# Swapping nanobody residues against a phage ABA sandwich protein

The target is a phage ABA sandwich domain-containing protein from bacteria.

Target sequence: MTNTPYSVWIEAEQWEQLWNEDDDNTGVVVRFEGGSEWMATFFTYQNIFSMAKKNEETGECLRGSYFWASEMILVRKVTRIDIEVVIKNLLADGTFESVFKLCED

Starting nanobody, numbered sequentially: EVQLVESGGGLVKPGGSLRLSCAASGFTRSVIFQAWFRQAPGKEREFVSKINWNGIKNYADSVKGRFTISRDNAKNSLYLQMNSLRAEDTAVYYCARADITPEEILDIWGQGTLVTVSS

Predicted starting complex, target first:
Amino acid sequence: MTNTPYSVWIEAEQWEQLWNEDDDNTGVVVRFEGGSEWMATFFTYQNIFSMAKKNEETGECLRGSYFWASEMILVRKVTRIDIEVVIKNLLADGTFESVFKLCED
Amino acid sequence: EVQLVESGGGLVKPGGSLRLSCAASGFTRSVIFQAWFRQAPGKEREFVSKINWNGIKNYADSVKGRFTISRDNAKNSLYLQMNSLRAEDTAVYYCARADITPEEILDIWGQGTLVTVSS
Repeated sequence: MTNTPYSVWIEAEQWEQLWNEDDDNTGVVVRFEGGSEWMATFFTYQNIFSMAKKNEETGECLRGSYFWASEMILVRKVTRIDIEVVIKNLLADGTFESVFKLCED
Repeated sequence: EVQLVESGGGLVKPGGSLRLSCAASGFTRSVIFQAWFRQAPGKEREFVSKINWNGIKNYADSVKGRFTISRDNAKNSLYLQMNSLRAEDTAVYYCARADITPEEILDIWGQGTLVTVSS
């Protein structure tokens, strides 16, 4: 279990438009003191269905027949509190590094 | 430093098409997402579309089905294909992105390109 201080950057907080905590996805970057950055994308469970419906309209992913993304984390709601609780849990159980991707140059 | 320059704006009739481009120069580490926003006269800037680092695309309800976001990493460019244009699409279109640097996550905005949809 790591005690290294970290900060959480949430993509959705950078936009001034409305953020739908029940049906959205957002990129998340965890930056540890000492300089490493780790990325994942948080989706609400509802948003997977919304993405499939959008893909039906755009033709992506065989018109929504499947959905795929790397480093996906599914949550009931996508708020800062929900995201931070998940991050804390993944760090505590030792799975953080297998779920988040290390940013490398 | 990182700079974004939009191009491809212009005057087009309703029902027409335009393709916007956003060329980027100067990079540090990783791009978290790339996006298009627009601002109509007298209105707040609004989200149009984004593509994140793993390729997931999102669209505002007002444009989905008509606009397509894409990118070409080899050319360091972001695109917005706009079809079935309407008068309400008239706005200055901005590209934006977030980059990870050693010091911070940097929000970068272009200066905008004007799209006018008018008969």

All structures and binding outcomes here are computed predictions, not measurements.

## Trial 1: Arg29 to Ser

Q: What happens when serine replaces Arg29 in the binder's CDR1?

A: A weaker binder is expected. Arginine forms salt bridges with target Glu37 and Asp105. Losing them probably hurts, although the variant cannot be placed reliably on the target.

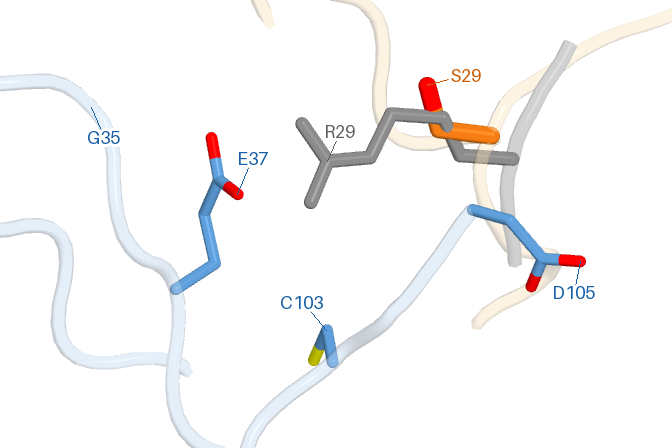
Arg29 to Ser near target Glu37 and Asp105, with the old side chain gray, the new orange and target residues blue. Dashes in these pictures mark polar contacts in a single prediction; the text follows the consensus of the predictions, so the two can differ.

## Trial 2: Ala35 to Tyr, Tyr59 to Leu

Q: Suppose CDR1 gains a tyrosine while CDR2 loses one?

A: Predicted binding is about the same, and neither swap is kept. Tyr35 hydrogen-bonds to target Glu11 and meets Trp15, while Leu59 gives up target Lys54 and Thr58. Gain and loss may cancel.

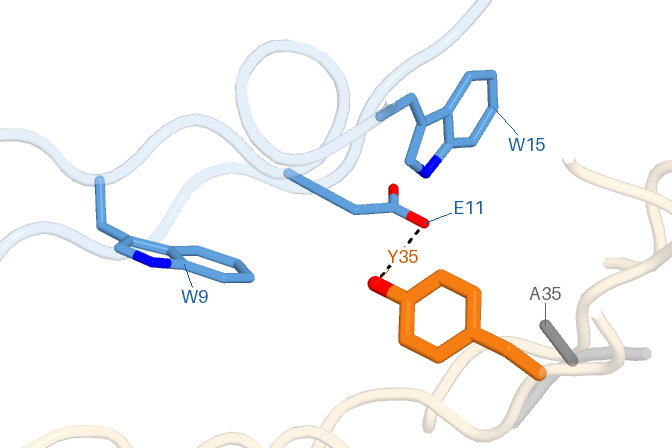
Ala35 to Tyr beside target Trp9, Glu11 and Trp15.

## Trial 3: Lys57 to Thr

Q: How does threonine compare with lysine in CDR2?

A: This is expected to be a far stronger binder and becomes the best design so far. Thr57 keeps the backbone hydrogen bond to target Lys54 and adds hydrogen bonds to Lys54 and Glu60. Its hydroxyl can both donate and accept, which likely suits these oppositely charged partners.

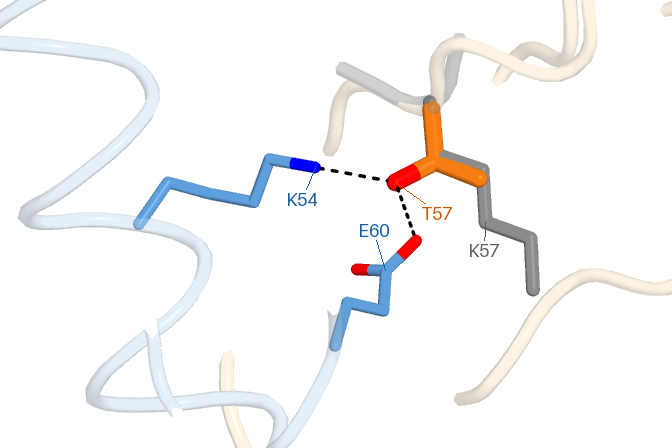
Lys57 to Thr beside target Lys54 and Glu60.

## Trial 4: Lys50 to Leu

Q: What if this CDR2 lysine turns hydrophobic?

A: Binding is expected to weaken. Leucine still touches target Trp15 but cannot form the salt bridge with Glu11. The binder shifts and its Thr57 loses hydrogen bonds, suggesting that the bridge holds CDR2 in place.

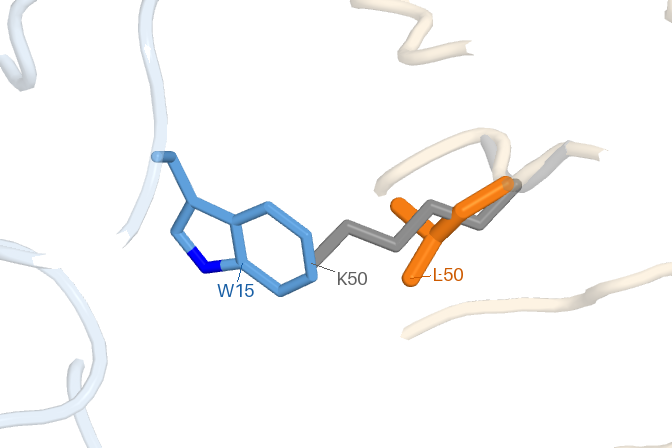
Lys50 to Leu near target Trp15, with the old binder overlaid on the new pose.

## Trial 5: Tyr59 to His, Ile100 to Gly

Q: What do smaller side chains in CDR2 and CDR3 do?

A: They are expected to make a far weaker binder. Glycine lacks isoleucine's packing against target Val29, Glu37, Met39 and Cys103, and His59 leaves target Thr58. Uncovering that largely hydrophobic patch is a plausible cause, but neither swap is tested alone.

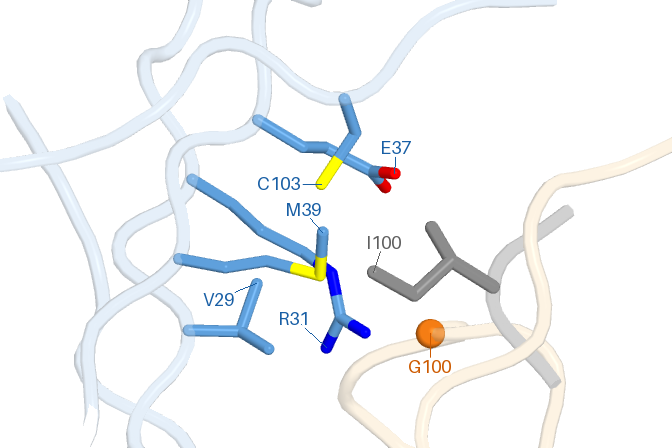
Ile100 to Gly among target Val29, Glu37, Met39 and Cys103.

## Trial 6: Asn54 to Gln, Thr57 to Lys

Q: How does CDR2 fare with a longer amide and its original lysine?

A: The prediction is a weaker binder. Gln54 preserves hydrogen bonds to target Thr41 and the Ser70 backbone, but Lys57 loses those threonine added. Given trial 3, the reversal is the likelier cause.

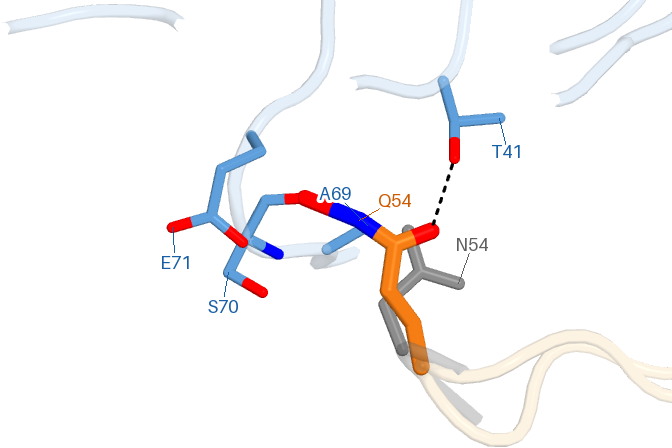
Asn54 to Gln beside target Thr41 and Ser70.

## Trial 7: Arg29 to Met, Thr101 to Asp

Q: What about methionine in CDR1 with aspartate in CDR3?

A: Expect a weaker binder. Met29 touches target Asp105 but loses the Glu37 salt bridge and a hydrogen bond to the Gly35 backbone. Binder Asp101 retains the backbone bond to target Arg31. Both swaps make the binder more negative, which may suit this acidic area poorly.

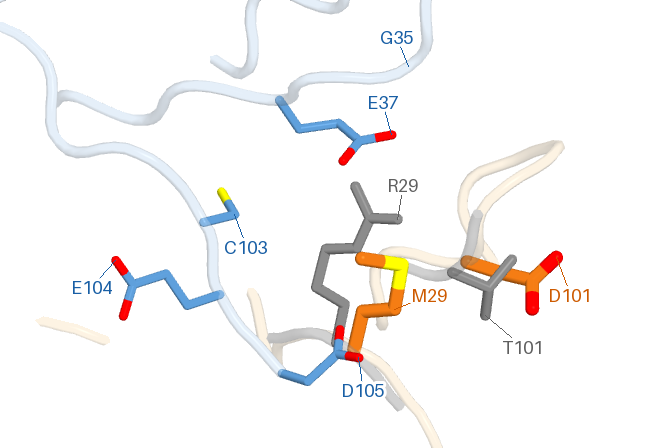
Arg29 to Met and Thr101 to Asp near target Gly35, Glu37 and Asp105.

## Trial 8: Asn54 to His, Ile105 to Tyr

Q: What follows from adding rings to CDR2 and CDR3?

A: A far weaker binder is predicted. His54 keeps the hydrogen bond to target Ser70 but loses the one to Thr41. Tyr105 leaves target Trp9 and Val29 for Gln14. Either ring, or both, may fit badly.

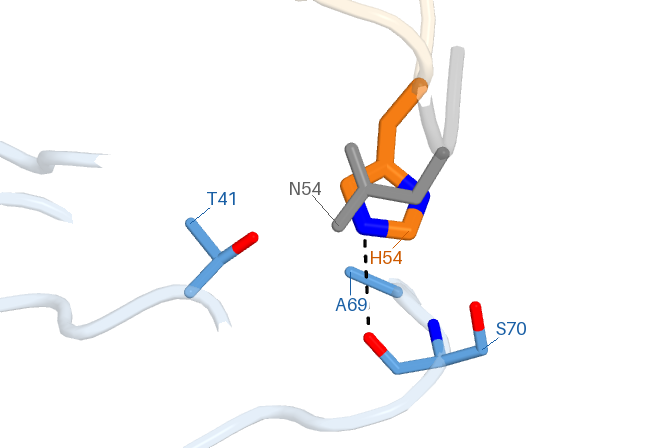
Asn54 to His beside target Thr41, Ala69 and Ser70.

## Trial 9: Ile100 to Glu

Q: How does a charge fare at this CDR3 position?

A: The variant is expected to be a weaker binder. Glu100 loses the packing against target Val29, Met39 and Cys103 and sits near the target's negative Asp105. Lost hydrophobic contact and repulsion probably both contribute.

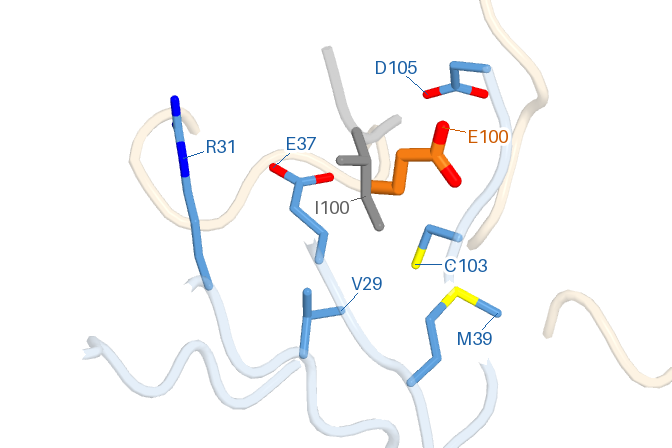
Ile100 to Glu near target Val29, Met39, Cys103 and Asp105.

## Trial 10: Ile105 to Val

Q: What does trimming a carbon from this CDR3 residue do?

A: Expected binding hardly changes, and isoleucine stays. Valine only grazes target Trp9 and loses Val29, so this packing seems to contribute little.

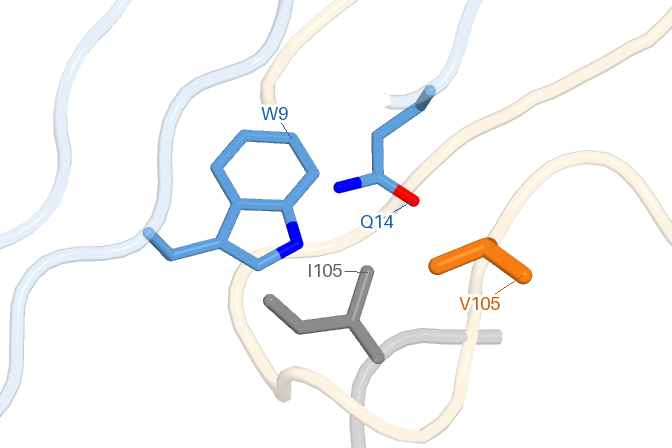
Ile105 to Val near target Trp9 and Gln14, with the old binder overlaid on the new pose.

## Trial 11: Arg29 to Asn, Glu103 to Asp

Q: Suppose CDR1 takes an amide and CDR3 a shorter acid?

A: The pair is expected to give a weaker binder. Asn29 makes no lasting contact, forfeiting the salt bridge to target Glu37. Either acid at binder position 103 merely brushes target Arg31, so the missing arginine is the likelier cause.

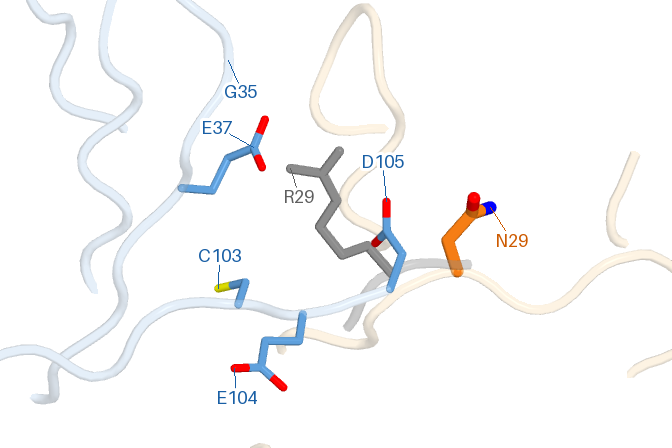
Arg29 to Asn near target Gly35 and Glu37.

## Trial 12: Ile100 to Leu, Ile105 to Phe

Q: How do other hydrophobic residues compare in CDR3?

A: Predicted strength is similar, and neither swap carries forward. Leu100 covers the same patch as isoleucine, while Phe105 trades target Trp9 and Val29 for Gln14 and Trp15. Comparable hydrophobic coverage may explain the tie.

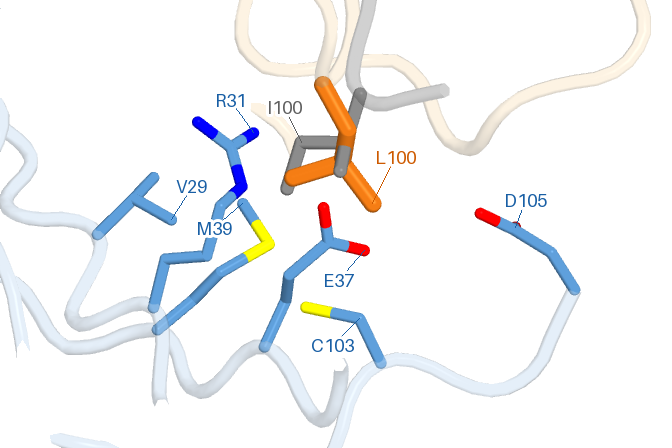
Ile100 to Leu among target Val29, Glu37, Met39 and Cys103.

## Trial 13: Phe33 to Val, Asp107 to Leu

Q: What if CDR1 loses a ring and CDR3 an acid?

A: A stronger binder is expected, and both swaps enter the best design so far. Val33 still touches target Glu11 and Trp15. Leu107 reaches that tryptophan where aspartate had no steady contact, although binder Phe47 and Lys50 lose it. Leucine against the ring may help, but its share is not isolated.

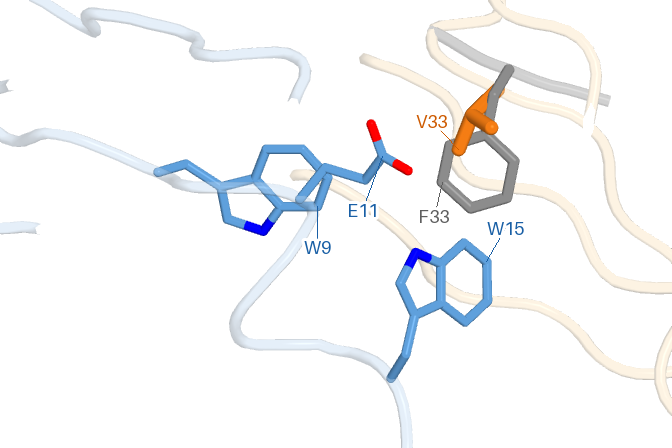
Phe33 to Val beside target Trp9, Glu11 and Trp15.

## Trial 14: Ser30 to Tyr, Asn54 to Gln

Q: How does the CDR2 glutamine fare alongside a CDR1 tyrosine?

A: This is expected to be a stronger binder, and both swaps are kept. Tyr30 rests against target Met39 and Cys103, where serine only skimmed Cys103. Gln54 adds a hydrogen bond to the target's Glu71 backbone. Either or both could account for the gain.

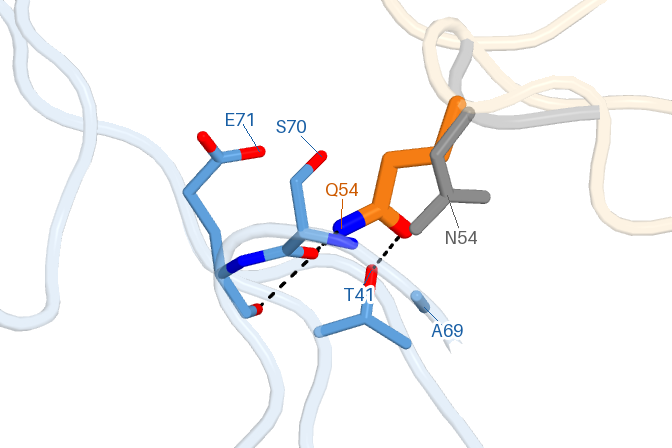
Asn54 to Gln beside target Thr41, Ser70 and Glu71.

## Trial 15: Arg29 to Lys, Ala98 to Leu

Q: What comes of lysine in CDR1 and leucine in CDR3?

A: No clear change in binding is predicted, so neither is adopted. Lys29 keeps the salt bridge to target Glu37, though not Asp105, hinting that charge is what matters. Leu98 adds contact with target Gln14 and Trp15, perhaps offset by losses elsewhere.

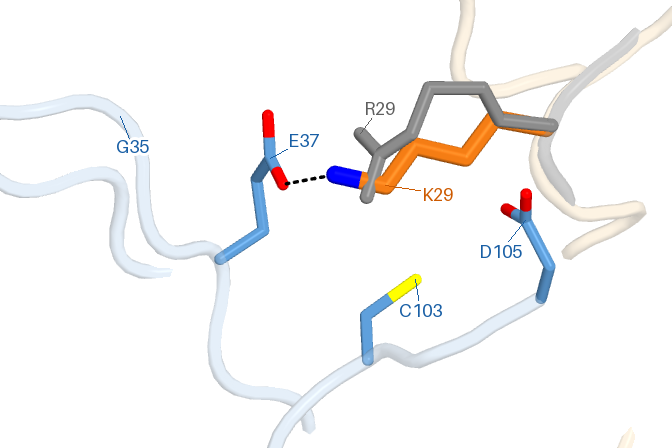
Arg29 to Lys near target Glu37 and Asp105.

## Trial 16: Ile56 to Val

Q: What happens when this CDR2 isoleucine shrinks?

A: An equally strong binder is expected, more or less, and isoleucine remains. Valine keeps target Phe43 and exchanges Ala69 for Phe67, apparently an even trade.

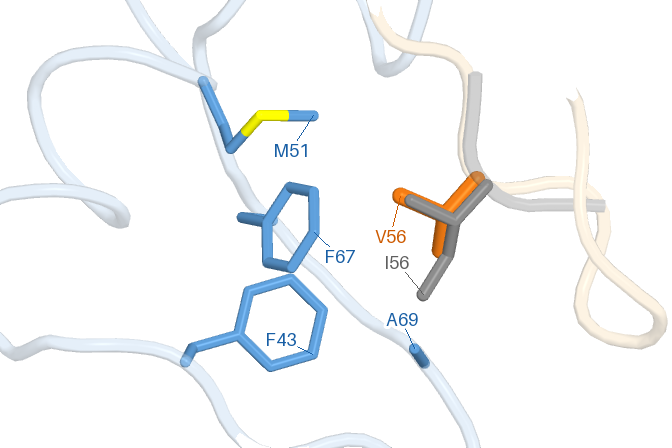
Ile56 to Val among target Phe43, Phe67 and Ala69.

## What this target wants from a binder

The overall best design carries Ser30 to Tyr, Phe33 to Val, Asn54 to Gln, Lys57 to Thr and Asp107 to Leu. It is expected to be a far stronger binder than the start, with a confidently modelled interface.

Final sequence: EVQLVESGGGLVKPGGSLRLSCAASGFTRYVIVQAWFRQAPGKEREFVSKINWQGITNYADSVKGRFTISRDNAKNSLYLQMNSLRAEDTAVYYCARADITPEEILLIWGQGTLVTVSS

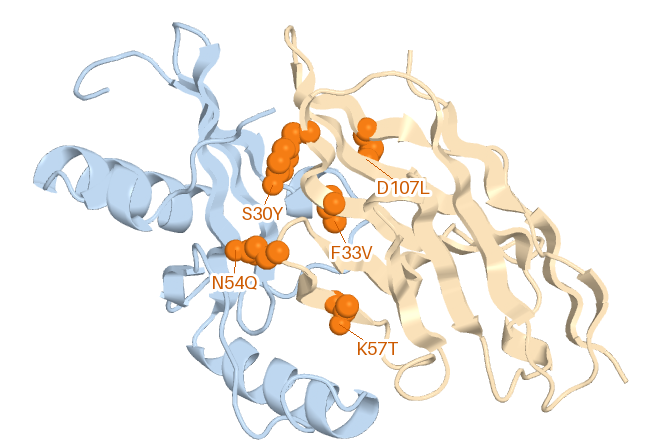
The final complex, with the target pale blue, the binder pale orange and changed side chains as orange spheres.

The predictions favor threonine at binder position 57, hydrogen-bonding to target Lys54 and Glu60, and an amide at 54, facing target Thr41 and Ser70. They also favor positive charges at binder positions 29 and 50, paired with target Glu37 and Glu11 respectively.

For packing, they favor isoleucine or leucine at binder position 100. Tyr30 against target Met39 and Leu107 against target Trp15 look useful, though each arrives with another swap. Binder positions 56 and 105 tolerate valine.

The predictions argue against neutral residues at binder positions 29 and 50, lysine at 57, glutamate or probably glycine at 100, and His54 combined with Tyr105.